Client: The target is a YCII-related domain-containing protein from Actinomycetes: MAEYFLVTQIPGPAWDESRPRREQDGWDEHATFVDGLVNEGVVVFGGPVGDPDFGPALLVFHAENETEIRRCLAGDPWMETILIIEGIQPWSIWVGTPPG

My starting nanobody, numbered sequentially, is: QVQLVESGGGSVQAGGSLRLSCAASGVTWRVRFKGWFRQAPGKQREFVAAISYKDDTTYYADSVKGRFTITRDNAKNTMYLQMDSLKPEDTAVYYCNALVLIVNGRARNYWGQGTQVTVSS

Modelled complex:
Amino acid sequence: MAEYFLVTQIPGPAWDESRPRREQDGWDEHATFVDGLVNEGVVVFGGPVGDPDFGPALLVFHAENETEIRRCLAGDPWMETILIIEGIQPWSIWVGTPPG
Amino acid sequence: QVQLVESGGGSVQAGGSLRLSCAASGVTWRVRFKGWFRQAPGKQREFVAAISYKDDTTYYADSVKGRFTITRDNAKNTMYLQMDSLKPEDTAVYYCNALVLIVNGRARNYWGQGTQVTVSS
């Protein structure tokens, strides 16, 4: 059964703080990849947390388990370079309705 | 704060080797990644290699994979970049880098002053 997960991503080893998020190497390819996950319904929504140019990112996944999430993200050219996964947490929605 | 001092740059013929060193001092216990970037004239600074201080995982840019090796000596708080099979396109100023995660997961880079590597054809 698919569940909701909070996936937190933080800057990885190739992050260069002299450049904002959209100027890190490979931004266009990364953005296109994540848009694809949204179009497939695996990512519900997400974006930067705190500082939009330099902070971490949060993605809400609708997926079977953590292993599937990591496999999906392995296709992202930013994974393990510009961003790394800090955490994957199951998310029980007790109030409100998820968008999308 | 983290202070970084590079050494080992120089000139070499294509196919040659160099070994860069980066000695770290200061508040190093907050460092998440330490590594190397480089900047050729007229280009943006680019990632070369890094090592994770959490678990010693190593990372390499595709352009250097198989030719460069990053290691560290914990006793000396020093990191090394062994550069083999050097090519003219490796010519750049090489910067030692420490990445620290601060408030809310934001990254902060600390940089050395850089060391020139020149590879002649």

Where does it sit?

Consultant: Mainly on the target's Ile10–Arg19 stretch, most of it loop, with Phe54–Pro56, Glu80 and Ile84 nearby. Every structure and binding verdict here comes from computation, not measurement. Replacements are always in the binder, and the partners they touch belong to the target.

Client: What about Trp29Tyr/Leu99Lys? Trp29 in CDR1 has no stable partner, while Leu99 in CDR3 grazes Gly12 and Trp15.

Consultant: Predicted binding is far stronger, making this the baseline. Lys99 lies against Gly12 and Pro13 and hydrogen-bonds to the Trp15 backbone, which leucine's side chain cannot do. Tyr29 stays uninvolved, so lysine is the likelier cause.

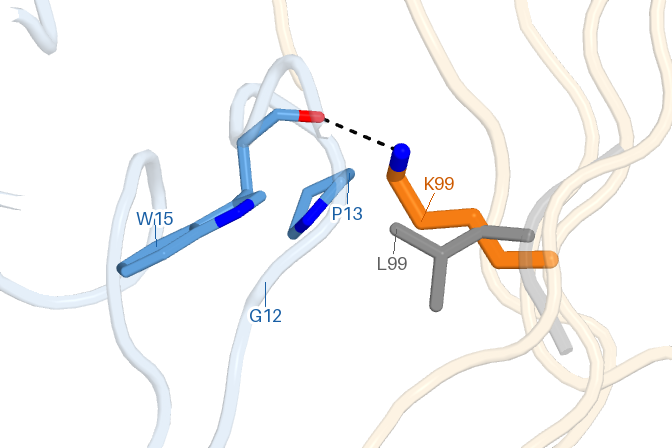
Leu99Lys, old side chain gray and new orange, with target Gly12, Pro13 and Trp15 in blue. In every panel, a dashed line is a polar contact in that particular model; the discussion ignores those that don't recur across predictions.

Client: And Asn104Asp/Ala107Ser/Arg108Tyr/Asn109Ser, all in CDR3? Asn104 brushes Pro56, Ala107 brushes Pro11, Arg108 has no partner, and Asn109 contacts Glu17.

Consultant: Predicted binding is improved, and all four carry forward. Both serines hydrogen-bond to Glu17, Ser107 rests on Pro11, and Lys99 gains a salt bridge to Glu17. Asp104 and Tyr108 touch only lightly. Surrounding the carboxylate with donors probably outweighs binder Arg106 losing its salt bridge to Asp51.

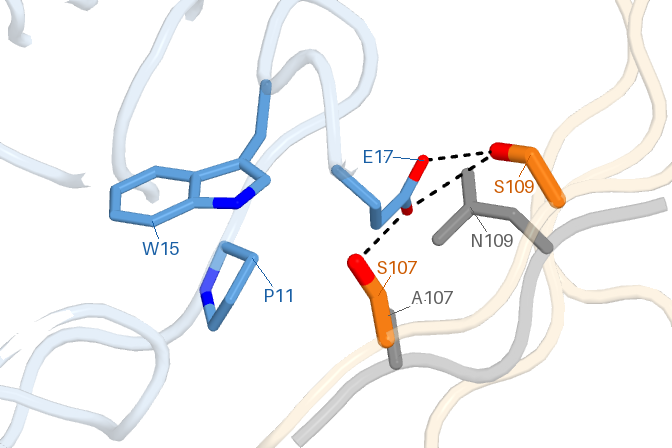
Ala107Ser and Asn109Ser beside target Pro11, Trp15 and Glu17.

Client: Lys99Met/Ser107Ala? Both current residues bond to Glu17.

Consultant: This variant is predicted to bind far more weakly. Met99 keeps only Pro13, and Ala107 makes glancing contacts. The sizes are similar, so losing the amine and hydroxyl is the likely cost.

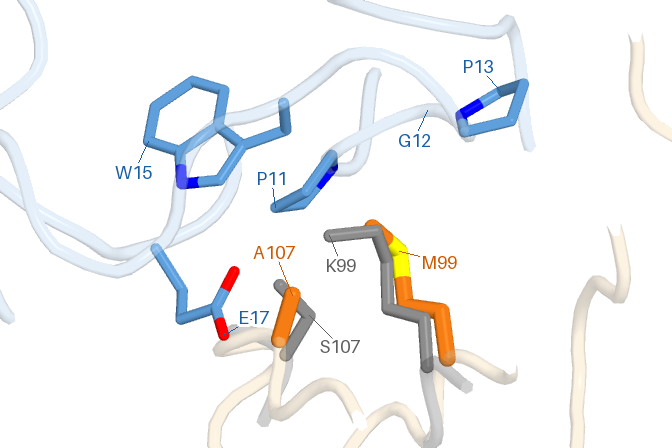
Lys99Met/Ser107Ala beside target Pro11, Gly12, Pro13, Trp15 and Glu17.

Client: Arg30Ile/Lys99Leu/Ser107Ala/Ser109Asp? Arg30 in CDR1 lacks a partner; the others hold Glu17.

Consultant: It underperforms badly in silico, with no reliable placement on the target. Stripping Glu17's donors and putting a negative charge beside it plausibly explains that.

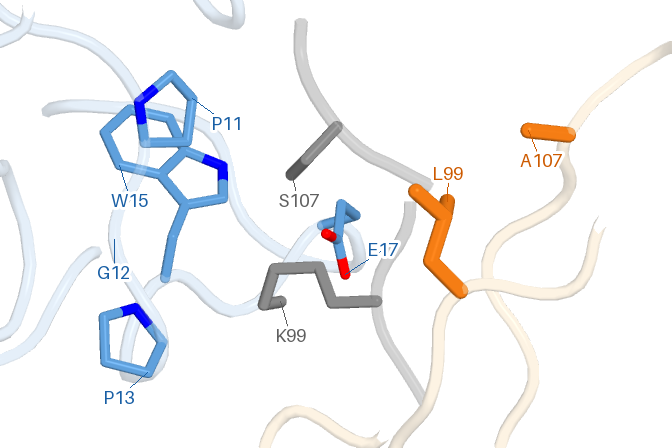
Lys99Leu and Ser107Ala overlaid on the baseline pose, near target Pro11, Pro13, Trp15 and Glu17.

Client: Phe33Leu/Ser109Gly? Phe33 in CDR1 covers Gly12, Pro13 and Ile84, and Ser109 bonds to Glu17.

Consultant: Predicted binding is sharply reduced, and the model finds no convincing arrangement. Leucine may cover that nonpolar patch less fully, while glycine has no hydroxyl to offer.

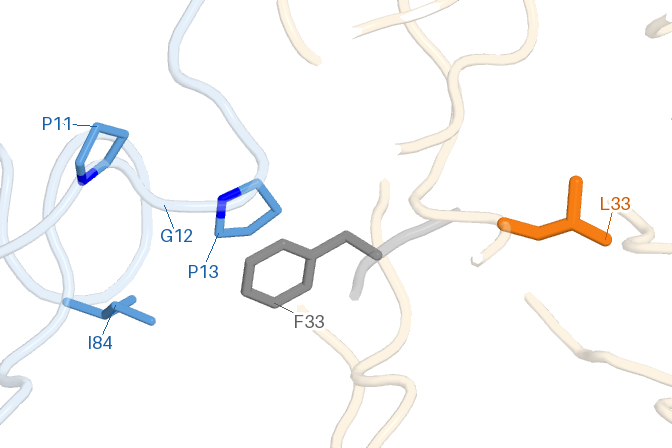
Phe33Leu overlaid on the baseline pose, near target Gly12, Pro13 and Ile84.

Client: Arg106Asn/Ser107Phe? Arg106 leans on Phe54; Ser107 meets Pro11 and Glu17.

Consultant: It scores far below the baseline in the predictions. Asn106 only skims Pro56, and Phe107 turns to Ile10. That greasy contact apparently cannot repay the lost hydrogen bond and Phe54 contact.

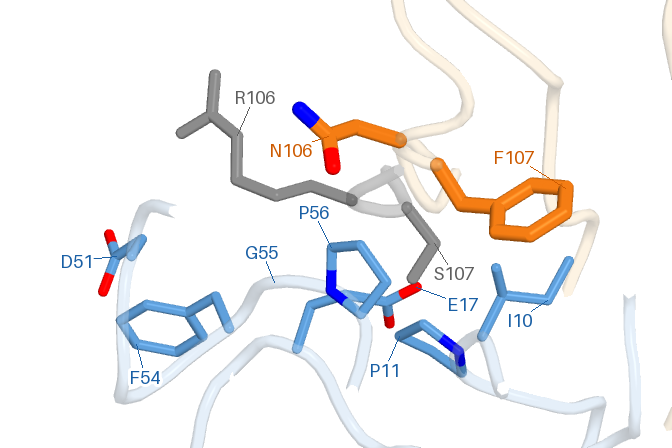
Arg106Asn/Ser107Phe among target Ile10, Pro11, Glu17, Phe54 and Pro56.

Client: Leu101Pro/Tyr108Trp, in CDR3? Leu101 lightly touches Ile10 and Pro11, and Tyr108 grazes Glu17.

Consultant: Predicted binding is much weaker, with no trustworthy pose. Such light contacts don't explain it, though proline could distort the loop.

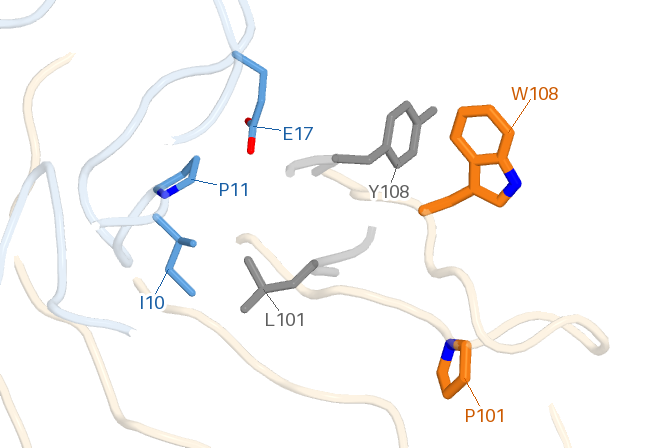
Leu101Pro/Tyr108Trp overlaid on the baseline pose, near target Ile10, Pro11 and Glu17.

Client: Phe33Leu/Ser107Ala? That involves the ring over Pro13 and the other serine bonded to Glu17.

Consultant: Predicted binding drops steeply, and the placement is uncertain. Both Phe33Leu variants also remove a hydroxyl, so leucine's own share is unresolved.

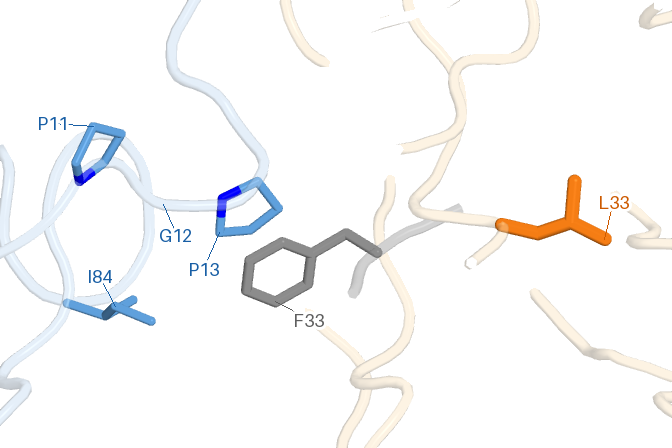
Phe33Leu overlaid on the baseline pose, beside target Pro11, Gly12, Pro13 and Ile84.

Client: Tyr59Phe/Ser107Pro/Tyr108Phe/Ser109Val? Tyr59 in CDR2 contacts Pro13 and Glu80; the rest border Glu17.

Consultant: The variant is predicted to bind much more weakly. Phe59 keeps its partners and Phe108 has none. Pro107 and Val109 touch Glu17 without hydrogen-bonding, probably leaving its charge poorly satisfied, even though Lys99 gains backbone bonds.

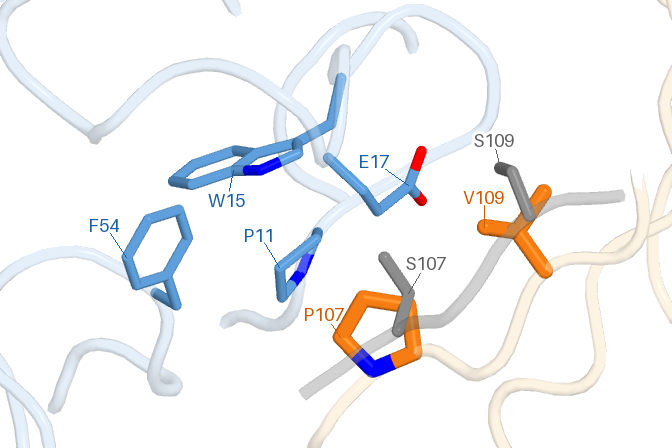
Ser107Pro and Ser109Val beside target Pro11, Trp15 and Glu17.

Client: Lys99Arg/Gly105Tyr? Lys99 bonds to Trp15 and Glu17, while Gly105 in CDR3 skims Ile10, Pro11 and Phe54–Pro56.

Consultant: It underperforms by a wide margin in silico. Arg99 preserves the salt bridge and Trp15 bond, and Tyr105 meets Pro56, but the binder loses contacts with Pro11, Ala14 and Arg19. Either larger side chain might disturb the fit.

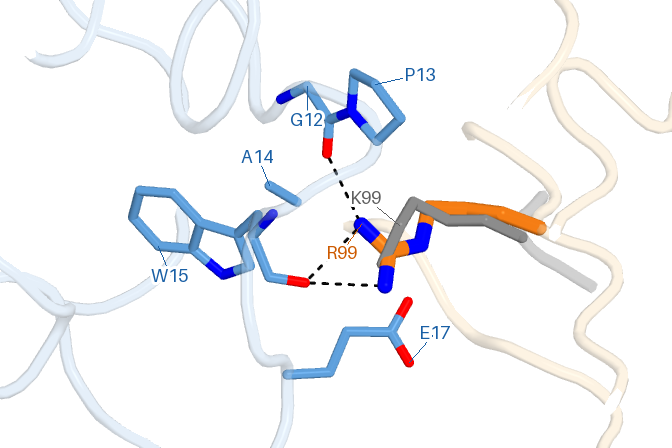
Lys99Arg beside target Gly12, Pro13, Trp15 and Glu17.

Client: Lys34Ile/Tyr59Lys? Lys34 in CDR1 has no lasting partner, and Tyr59 touches Pro13 and Glu80.

Consultant: Predicted binding is stronger, so this becomes the baseline. Lys59 contacts Glu80 but leaves Pro13; Ile34 has no partner. Opposite charges may help, although no salt bridge appears, and isoleucine could act through the fold.

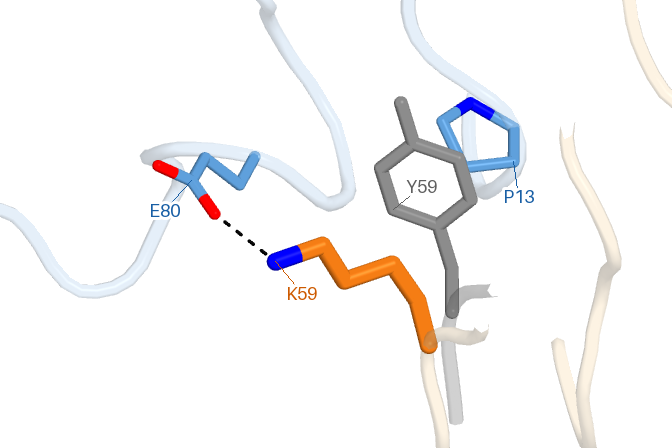
Tyr59Lys beside target Pro13 and Glu80.

Client: Phe33Ile/Leu101Phe/Ser107Tyr/Ser109Lys? Phe33 covers Pro13 and its neighbors, Leu101 brushes Ile10, Pro11 and Ile84, and the serines hold Glu17.

Consultant: Predicted binding is greatly reduced, and no dependable complex emerges. Tyrosine and lysine can donate hydrogen bonds but may be too large here, and the ring at 33 is gone too.

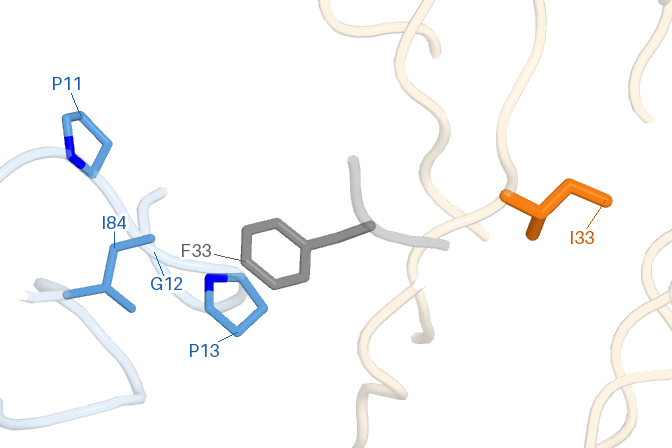
Phe33Ile overlaid on the baseline pose, near target Gly12, Pro13 and Ile84.

Client: Phe33Val/Asp104Tyr? Phe33 spans Gly12, Pro13 and Ile84; Asp104 just reaches Pro56.

Consultant: It scores well below the baseline computationally, without a credible pose. The serines remain this time, strengthening the suspicion that the ring matters, though Tyr104 may contribute.

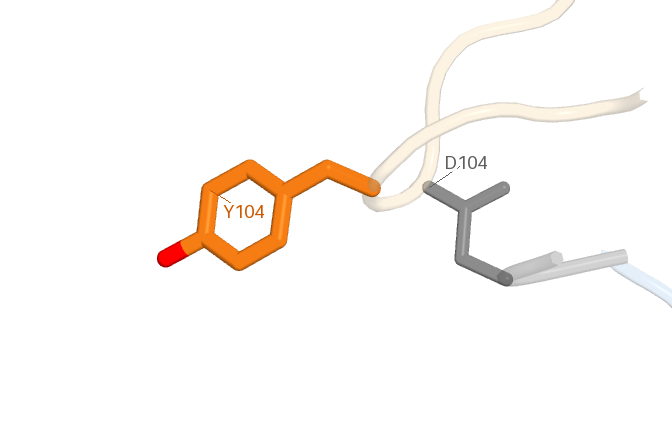
Asp104Tyr overlaid on the baseline pose, with no target residue close enough to draw.

Client: Lys99Leu/Gly105Ala/Arg106Glu/Ser109Thr? Lys99 and Ser109 bond to Glu17, while Gly105 and Arg106 border Phe54.

Consultant: Predicted binding is far weaker. Leu99 retains Gly12 and Pro13 but no polar bonds, Ala105 meets Glu86, Glu106 has no partner, and Thr109 merely grazes Glu17. Binder Ser107 also releases Glu17. Binder Trp111 gains a bond there, apparently too little to replace the network.

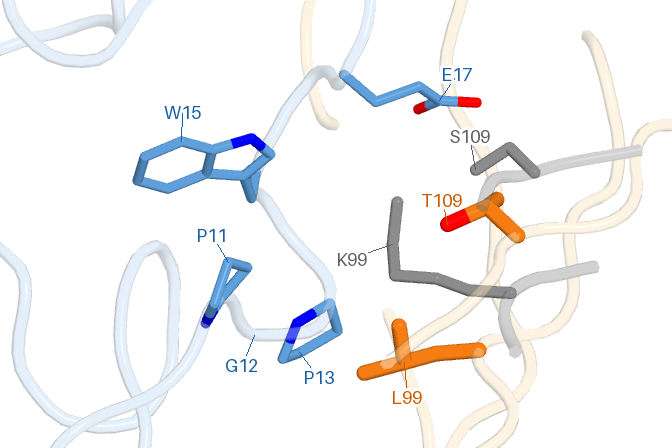
Lys99Leu and Ser109Thr beside target Gly12, Pro13, Trp15 and Glu17.

Client: Leu101Met/Gly105Pro? Both current residues brush Ile10 and Pro11, and Gly105 also skims Phe54–Pro56.

Consultant: This variant underperforms markedly in silico. Met101 loses contact, Pro105 only grazes Phe54 and Gly55, and Ser107 drops its Glu17 bond. Proline's restricted backbone may reshape CDR3.

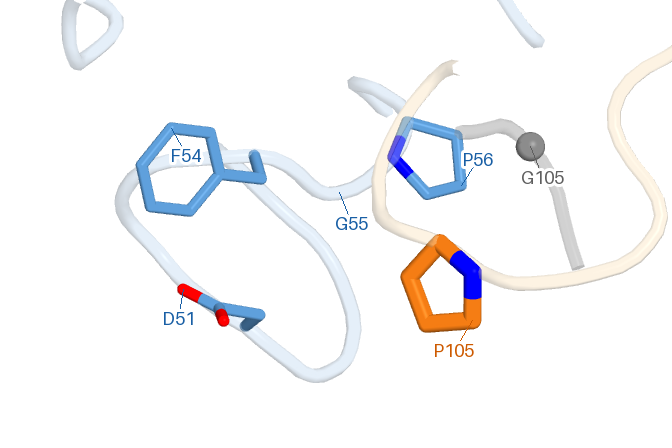
Gly105Pro, with the old binder overlaid on the new pose, near target Phe54, Gly55 and Pro56.

Client: Phe33Tyr/Ala50Val? Phe33 and CDR2's Ala50 share Pro13, with Phe33 also reaching Gly12 and Ile84.

Consultant: Predicted binding is reduced, though not drastically. Both new residues touch Pro13, but Tyr33 loses Gly12 and Ile84. The ring may preserve the pose while the hydroxyl or bulkier valine spoils the fit.

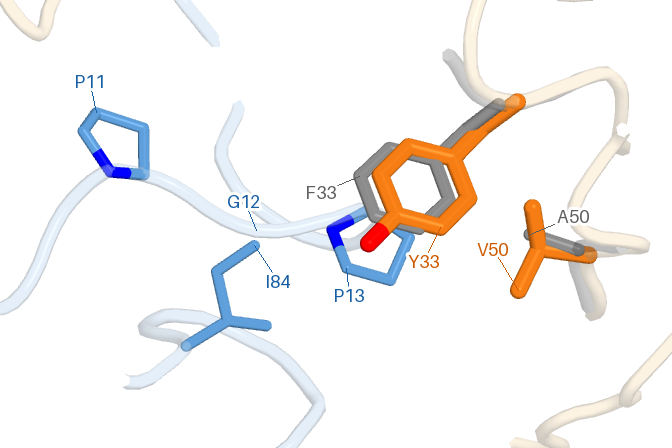
Phe33Tyr/Ala50Val beside target Gly12, Pro13 and Ile84.

Client: Gly105Phe/Ser109His? Gly105 lies lightly along Ile10, Pro11 and Phe54–Pro56, and Ser109 bonds to Glu17.

Consultant: It is predicted to bind far more weakly. Phe105 reaches Pro56, and His109 touches Glu17 without bonding. Lys99's salt bridge and Arg106's Phe54 contact disappear, suggesting that bulk displaces the loop.

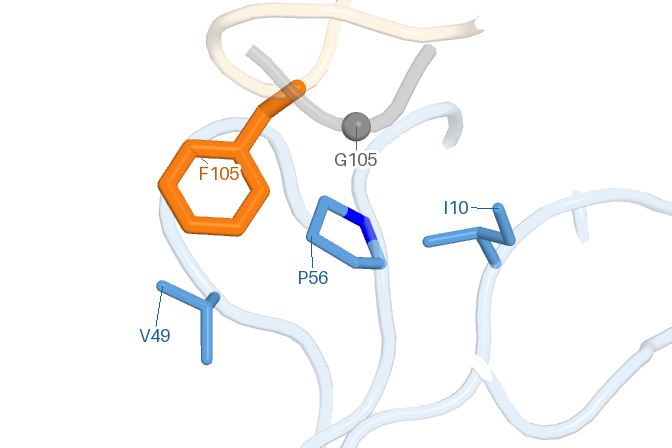
Gly105Phe among target Ile10, Val49 and Pro56.

Client: Which design comes out best overall?

Consultant: The one carrying Trp29Tyr/Lys34Ile/Tyr59Lys/Leu99Lys/Asn104Asp/Ala107Ser/Arg108Tyr/Asn109Ser. It is predicted to bind far more tightly than the start, with a confidently modeled interface.

Its sequence is: QVQLVESGGGSVQAGGSLRLSCAASGVTYRVRFIGWFRQAPGKQREFVAAISYKDDTTKYADSVKGRFTITRDNAKNTMYLQMDSLKPEDTAVYYCNAKVLIVDGRSYSYWGQGTQVTVSS

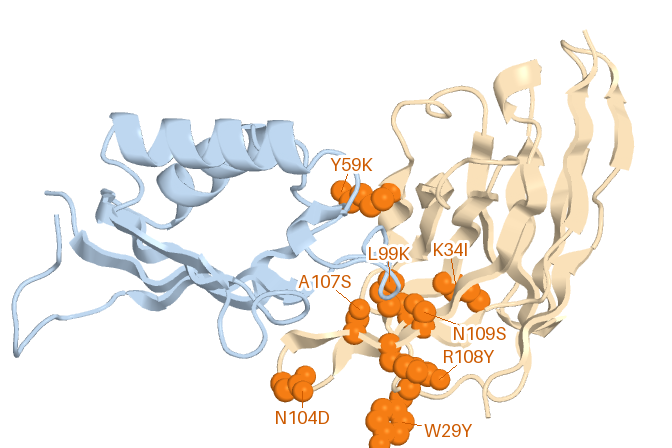
The final complex, target pale blue and binder pale orange, with side chains that differ from the start as orange spheres.

Client: So what does this target want from a binder?

Consultant: The predictions favor compact hydrogen-bond donors and a positive charge around target Glu17: binder Ser107 and Ser109, plus Lys99, which also bonds to the Trp15 backbone. They favor nonpolar cover for target Gly12–Ala14 and Ile84, supplied by binder Phe33 and Ala50 with framework Phe37 and Phe47. At the edges, binder Arg45 pairs with Asp16, Arg106 rests on Phe54, and Lys59 meets Glu80.

They disfavor nonpolar or bulky residues in place of Glu17's partners, aliphatic side chains at binder position 33, proline within CDR3, and larger residues at Gly105. Since replacements always come in groups, each position's individual share remains an inference.